The binder covers a patch of the rRNA maturation RNase YbeY from Candidatus Roizmanbacteria that centres on a helix bearing leucines and alanines. Glutamates and lysines lie at the end of that helix and in the loop beyond it, while a basic helix and a loop near the N-terminus complete the surface.

Target sequence: MIIVNSDPRYHITKKKIKLYASSTLLSLGISDNYDVNIIFVGKRKMKTIAYKYKHENFALPVLTFPYVDDKNEQNKLLGEIFICYPQALLLAAEKEKKVYDMIEQLIEHGIKNLVNET

The starting design is a minibinder of 88 residues with three helices: DEEEEEEEEDEEEEEEEEVEEEAASARNLAREMFEGASLEQQKRKFKKFMKYLKMNIKEIEDPDLKKEGEELYKLAEKVFKEIIKEAQ

Predicted complex (target, then binder):
């Protein structure tokens, strides 16, 4: 199932995000037994994550991390998708879209990356 | 009281670093958007960019996130105008 952790600041309800991500997984033939964590962060936290794990010194709009299976955890986690809201705002404006639509595209891109790397 | 001043100075310095980093990011974005574009096209791209950015910020419900978006709007406006002015 889809797990959404976010700052309560987002306009899009977690329910809509869960539905969109679940639909995306199903369209790729992925069983609903798999979990995907979607985490919305600000620019500072995204910069820290990008530096620590990708050695980039700037906030990125999306980062994906495939999960390494841990037998001590019983869940079937495909991985995590981090979305930086300020960067999504800039990207949406560049692409002449609502940020809501941009976030959905980032989620789709992230899920495809997770599926391809597993 | 002195501790409060030190905290405010540290926060201001940290905010300035974030603003400079965001300005560099916005500058790179503007250069990509304007690559190969005439001055008239750059002004059109600028207007559309700011329109969509403003529209998305209006839909933010959280006051702290909205404030961050409005600060980003002002920064992007300044950076894009500077780049268009340099092209004149």
């Amino acid at each position: 199932m889809i797990i959404v952790n976010s700052d309560p600041r987002y306009h899009i309800t977690k329910k809509k995000i869960k539905l969109y991500a679940s639909s995306t997984l199903l369209s790729l033939g992925i069983s609903d037994n798999y979990d995907v964590n979607i985490i919305f962060v600000g620019k500072r936290k995204m910069k820290t994550i990008a530096y620590k794990y990708k050695h980039e010194n700037f906030a990125l709009p999306v980062l994906t991390f495939p999960y390494v299976d841990d037998k001590n955890e019983q869940n079937k986690l495909l991985g995590e998708i981090f979305i930086c809201y300020p960067q999504a705002l800039l990207l949406a404006a560049e692409k002449e879209k609502k940020v809501y639509d941009m976030i959905e595209q980032l989620i789709e891109h992230g899920i495809k990356n997770l599926v391809n790397e597993t | 009281d002195e501790e409060e001043e030190e905290e405010e100075e540290d926060e201001e310095e940290e905010e300035e670093e974030e603003v400079e980093e965001e300005a560099a990011s916005a500058r790179n974005l503007a250069r990509e958007m304007f690559e190969g574009a005439s001055l008239e096209q750059q002004k059109r791209k600028f207007k559309k960019f700011m329109k969509y950015l403003k529209m998305n910020i209006k839909e933010i419900e959280d006051p702290d996130l909205k404030k961050e978006g409005e600060e980003l709007y002002k920064l992007a406006e300044k950076v894009f105008k500077e780049i268009i002015k340099e092209a004149q």

All structures and binding effects described here come from prediction, and none from experiment. Each step makes substitutions in the parent, the best design up to that point.

The first step combines E14→F and L65→I. Binder E14 has no steady contact with the target, and L65, in helix 3, rests on target Y85. The modelled interaction is essentially unchanged, so the parent stays. F14 remains out of contact, while I65 keeps Y85 and also reaches target R9 and Y10, with no evident benefit.

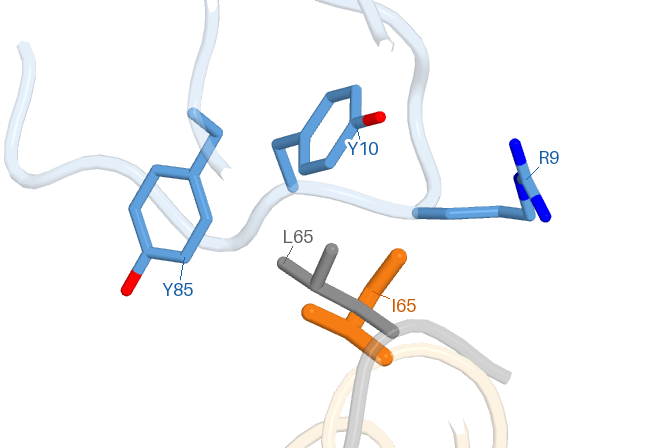
L65→I beside target R9, Y10 and Y85, with the old side chain gray, the new one orange and target residues blue. Only one of the repeated predictions is pictured each time, with dashes for its possible hydrogen bonds; only those that persist from model to model count as bonds in the text.

Next come N56→H and L65→G. In helix 2, N56 hydrogen-bonds to the backbone of target K97 and V99 and lies against K98 and V99; L65 touches Y85. The modelled interaction gets stronger, and both substitutions are carried forward. H56 keeps only the K97 hydrogen bond but adds packing on target A92 and A93, whereas G65 just grazes R9. Binder E68 gains a hydrogen bond to target Y10, perhaps because glycine lets helix 3 settle differently. Neither substitution can be credited alone.

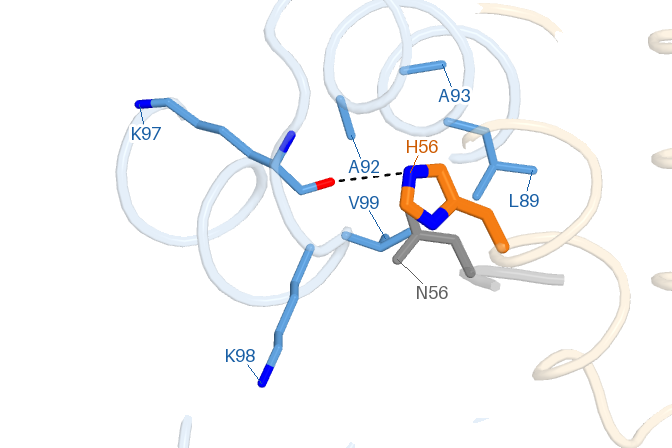
N56→H among target L89, A92, A93, K97, K98 and V99.

Step 3 pairs E21→L with D64→V. In helix 1, E21 forms a salt bridge with target K47 and touches N57, while D64 in helix 3 lies against target R9. The modelled interaction becomes far weaker, and the binder can no longer be placed reliably. Both substitutions remove a negative charge beside a basic residue, a plausible cost at either site.

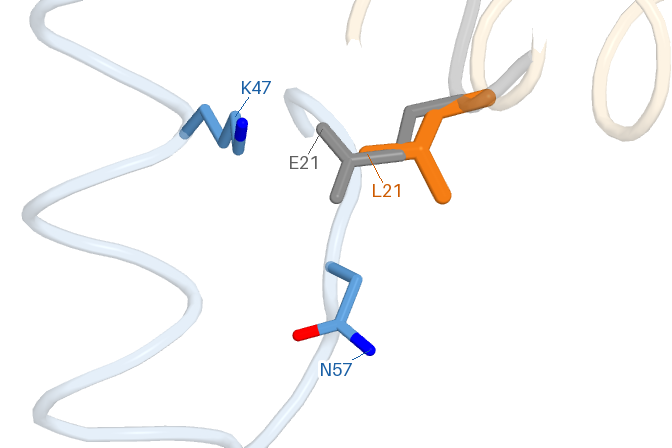
E21→L laid onto the parent's pose, near target K47 and N57.

F49→Y alters a helix 2 ring that sits on target L90, A93 and E94. Predicted binding weakens sharply, leaving no trustworthy complex. Tyrosine adds only a hydroxyl, so this largely nonpolar site probably lacks either room or a hydrogen-bond partner for it.

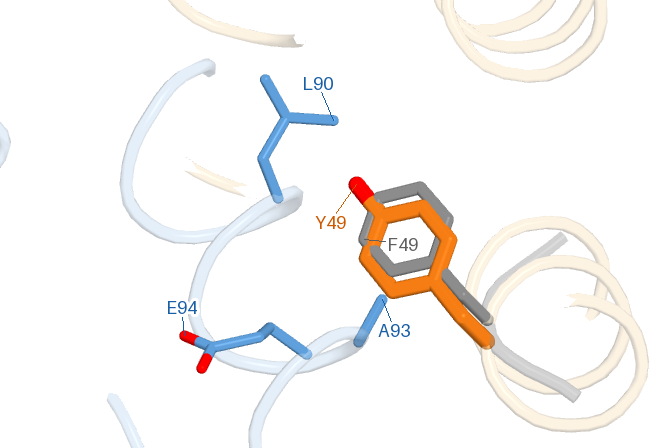
F49→Y with target L90, A93 and E94.

One turn along, L53→V shortens a side chain that contacts target L89 and L90. The result is a much weaker modelled interaction with no settled binding position. Valine may fail to reach the target's leucines, and its branching near the backbone also suits a helix less well.

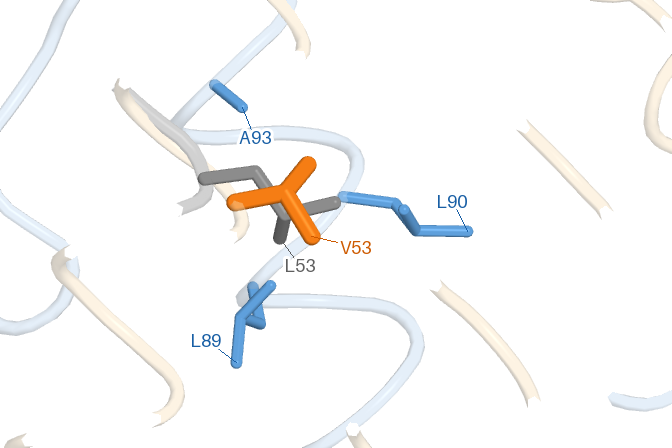
L53→V with target L89, L90 and A93.

Step 6 makes S25→N and K48→R. Binder S25, in helix 1, touches target F58 and hydrogen-bonds to Q87; K48, in helix 2, forms a salt bridge with target E96. Together they strengthen the modelled interaction, and this design becomes the parent. N25 keeps the Q87 bond but leaves F58, and R48 keeps the salt bridge. With no new partners, better geometry of the existing polar contacts is one possible explanation.

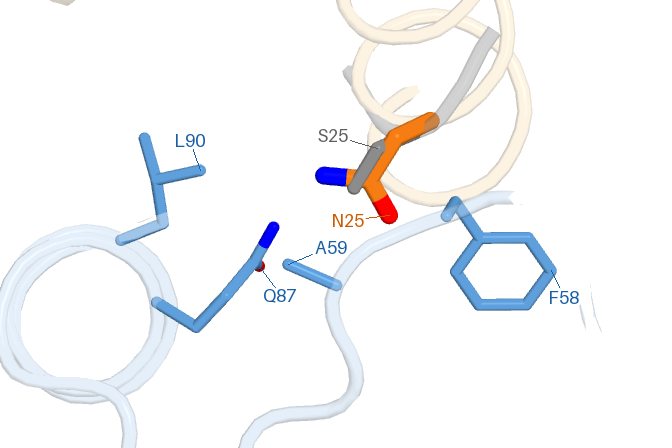
S25→N near target F58, A59, Q87 and L90.

E68→W and L72→Y both fall in helix 3. E68 makes a salt bridge with target R9, hydrogen-bonds to Y10 and touches K43 and P86, while L72 lies on P86 and L90. The modelled interaction is far weaker, and no dependable pose emerges. Two large rings may crowd this face, and tryptophan cannot replace the glutamate's charge pairing.

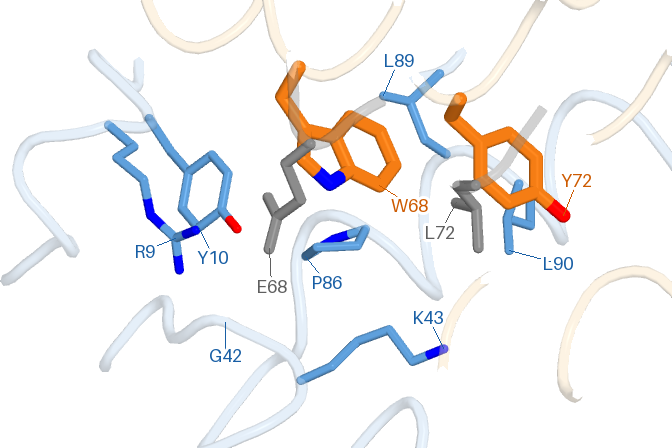
E68→W and L72→Y facing target R9, Y10, G42, K43, P86, L89 and L90.

E22→Y replaces a helix 1 glutamate that lies along target K43 and forms a salt bridge with it. This weakens the modelled interaction greatly. Y22 still rests on the lysine, but the salt bridge is gone and binder E68 also loses touch with K43. Packing alone seems a poor exchange for the charge.

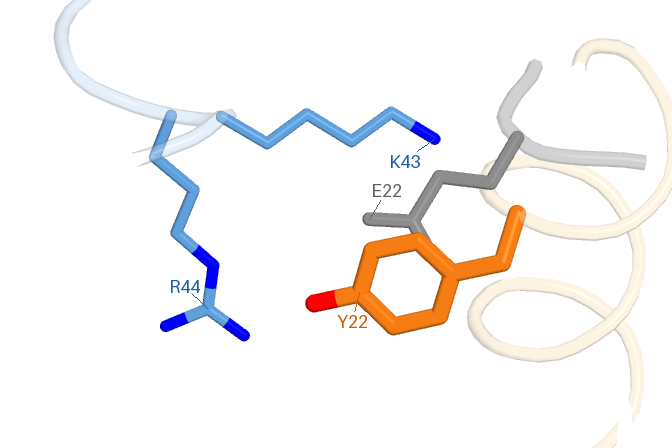
E22→Y beside target K43 and R44.

Step 9 joins E6→Q, at a position with no steady target contact, to M33→R, where the helix 1 methionine rests against target E94. The modelled interaction gets weaker. Q6 stays out of contact and R33 forms a salt bridge with E94, but binder L29 loses E94 and N25 loses its bond to target Q87. The new charge pair may come at the price of shifting helix 1, although the two substitutions are not separated.

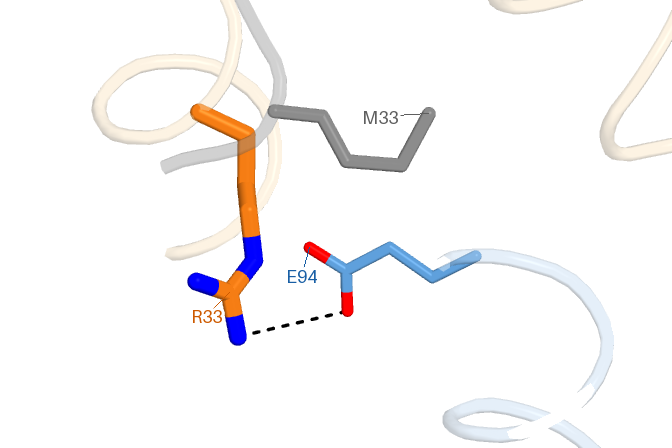
M33→R next to target E94.

D62→R reverses a charge in the loop before helix 3, where the aspartate touches target R9. The parent has the stronger modelled interaction and is kept. R62 hydrogen-bonds to the backbone of target P8, and binder E61 reaches target H11, but placing one arginine against another, R9, probably outweighs these gains.

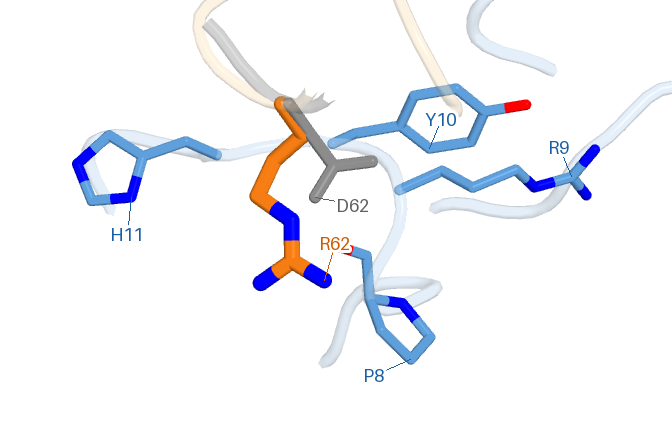
D62→R beside target P8, R9, Y10 and H11.

E18→W and R48→Y follow. Binder E18, in helix 1, forms a salt bridge with target R44, and R48 does so with E96. The modelled interaction weakens severely, and the binder's placement becomes uncertain. Losing charge pairs on two helices at once is the likely cause, with the share of each unknown.

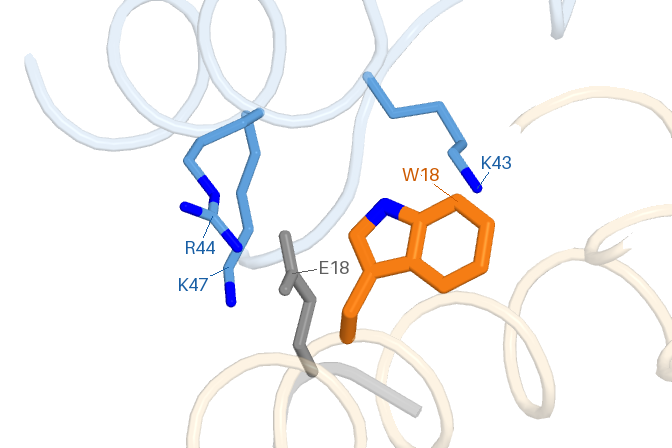
E18→W laid onto the parent's pose, near target K43, R44 and K47.

E4→D shortens a residue near the start of helix 1 that has no steady target contact. The modelled interaction is about as strong as before, and the parent is retained. D4 is also clear of the target and keeps the same charge, so little effect is unsurprising.

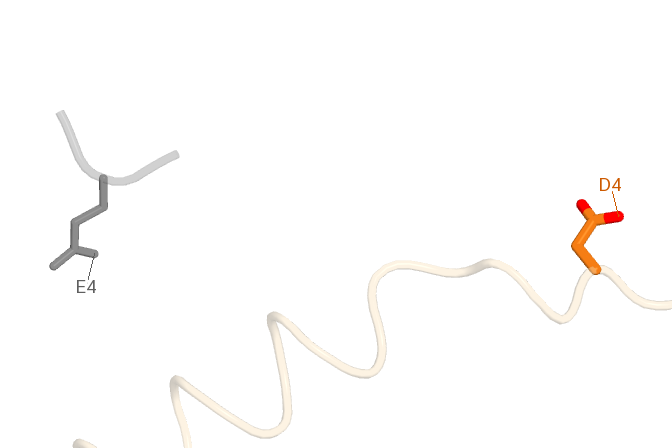
E4→D with the old binder laid onto the new pose and no target residue close enough to draw.

E32→R changes a helix 1 residue that has no steady contact in the parent, though in the starting design it lies near the like charge of target E94. The modelled interaction grows stronger, and R32 is carried forward. It forms a salt bridge with E94, apparently turning a possible repulsion into an attraction. Unlike the design with R33, this one gains the bridge without losing neighbouring contacts.

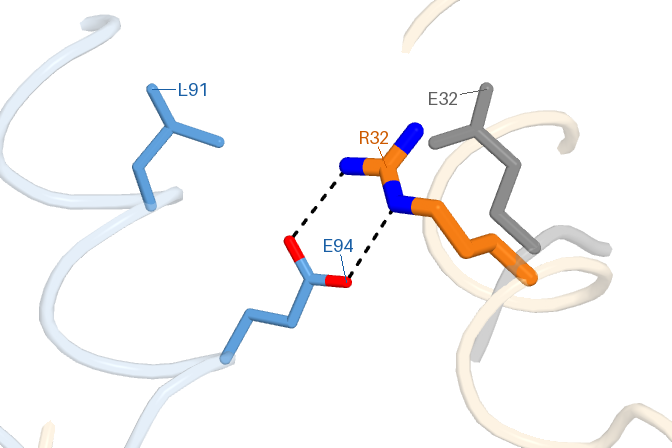
E32→R near target L91 and E94.

Step 14 makes E22→Y in the R32 parent, where E22 still pairs with target K43. The modelled interaction is weaker, though by less than in step 8. Y22 again keeps the packing without the salt bridge, and the bond from binder N25 to target Q87 disappears, as does the contact of H56 with L89. Two backgrounds now suggest that K43 needs an acidic partner here.

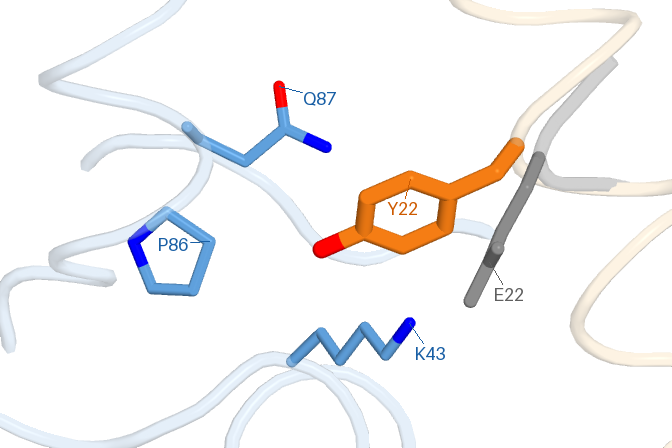
E22→Y with target K43, P86 and Q87.

E18→L and G65→P change the partner of target R44 and the glycine that brushes target R9. A large weakening of the modelled interaction follows. L18 scarcely reaches R44. P65 packs on R9 and Y10, but binder L29, H56 and E68 lose contacts with target L90, L89 and P86, respectively. The missing salt bridge, proline's constraint on helix 3, or both could be responsible.

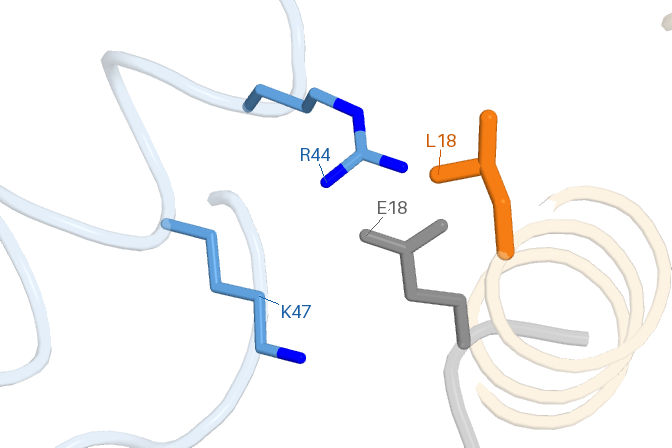
E18→L near target R44 and K47.

H56→N restores the starting residue in place of a histidine that touches target L89, A92, A93, K98 and V99 and bonds to the K97 backbone. The modelled interaction gets stronger, giving a new parent. N56 recovers hydrogen bonds to the backbone of both K97 and V99, and binder Y52 regains its contact with K97. The amide seems to suit this loop better than the broader packing of a ring. That hints that G65 drove the gain in step 2, though the background has since changed.

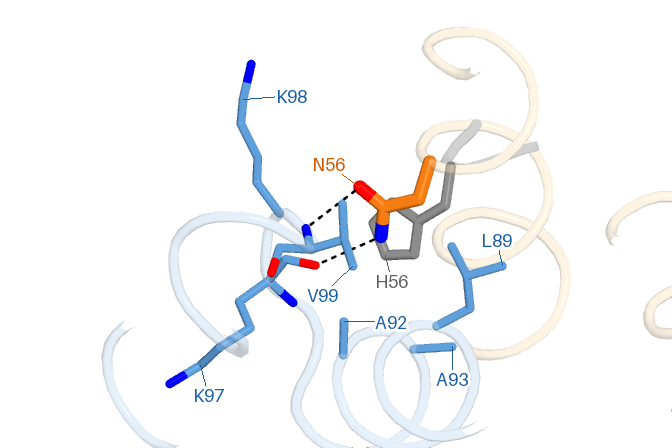
H56→N among target L89, A92, A93, K97, K98 and V99.

F49→H puts a smaller, polar ring where phenylalanine covers target L90, A93 and E94. The modelled interaction ends up far weaker. H49 touches only A93, and contacts made by binder N25, E68 and L72 are also lost. Taken with the tyrosine result, this suggests that the site needs both phenylalanine's shape and its nonpolar character.

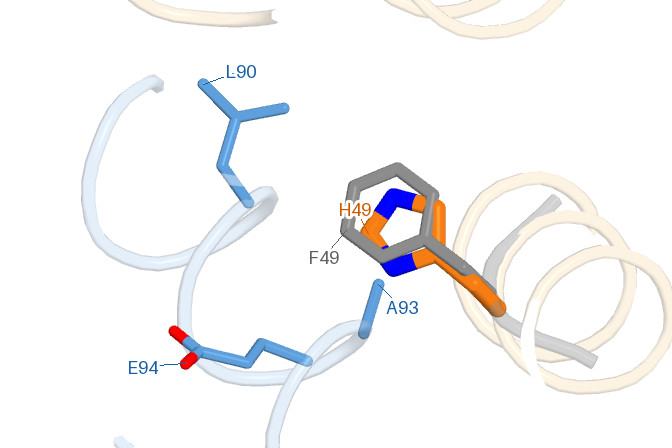
F49→H with target L90, A93 and E94.

Step 18 combines N25→D and Y52→S. Binder N25 hydrogen-bonds to target Q87, and Y52, in helix 2, spans target A93, E96 and K97. The pair weakens the modelled interaction and is dropped. D25 keeps Q87 and forms a salt bridge with target K43, but E22 loses its own bridge to that lysine. S52 reaches only A93. One salt bridge seems merely to replace another while aromatic packing is lost.

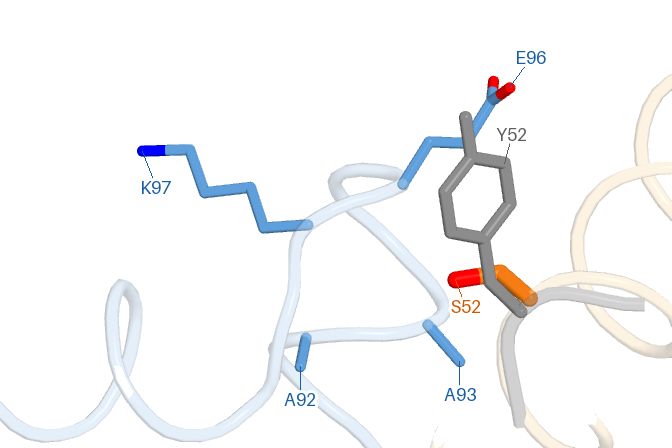
Y52→S near target A92, A93, E96 and K97.

The best design overall comes from step 16 and carries S25→N, E32→R, K48→R and L65→G. Its modelled interaction is far stronger than that of the starting design, and its interface is predicted with confidence.

Final sequence: DEEEEEEEEDEEEEEEEEVEEEAANARNLARRMFEGASLEQQKRKFKRFMKYLKMNIKEIEDPDGKKEGEELYKLAEKVFKEIIKEAQ

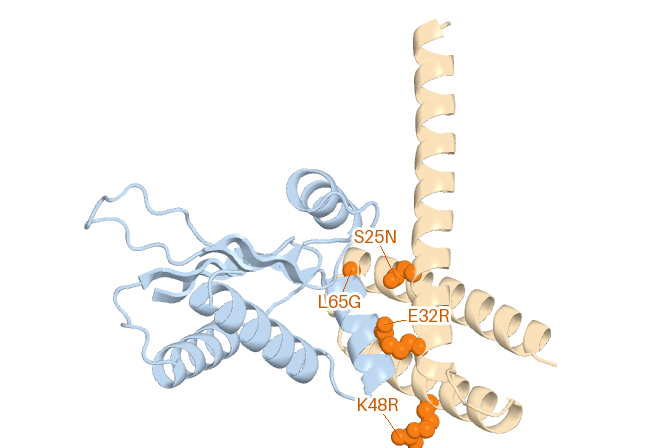
The final complex, with the target pale blue, the binder pale orange and side chains that differ from the start as orange spheres.

The predictions favor a nonpolar centre surrounded by matched charges. Binder F49 and L53 cover target L89, L90 and A93, supported by L29, Y52 and L72. Position 49 does best with phenylalanine, 53 with leucine, and 56 with an amide that bonds to the backbone of target K97 and V99. Arginines at binder 32 and 48 suit target E94 and E96. Acidic side chains at binder 18, 21 and 22 pair with target R44, K47 and K43, and those at 62, 64 and 68 face R9, although only 22 and 62 are tested alone. N25 supplies a hydrogen bond to target Q87, and glycine serves at 65. The predictions argue against polar rings at 49, a shorter side chain at 53, a positive charge at 62, hydrophobic replacements for salt bridges, and new charge pairs that displace existing contacts.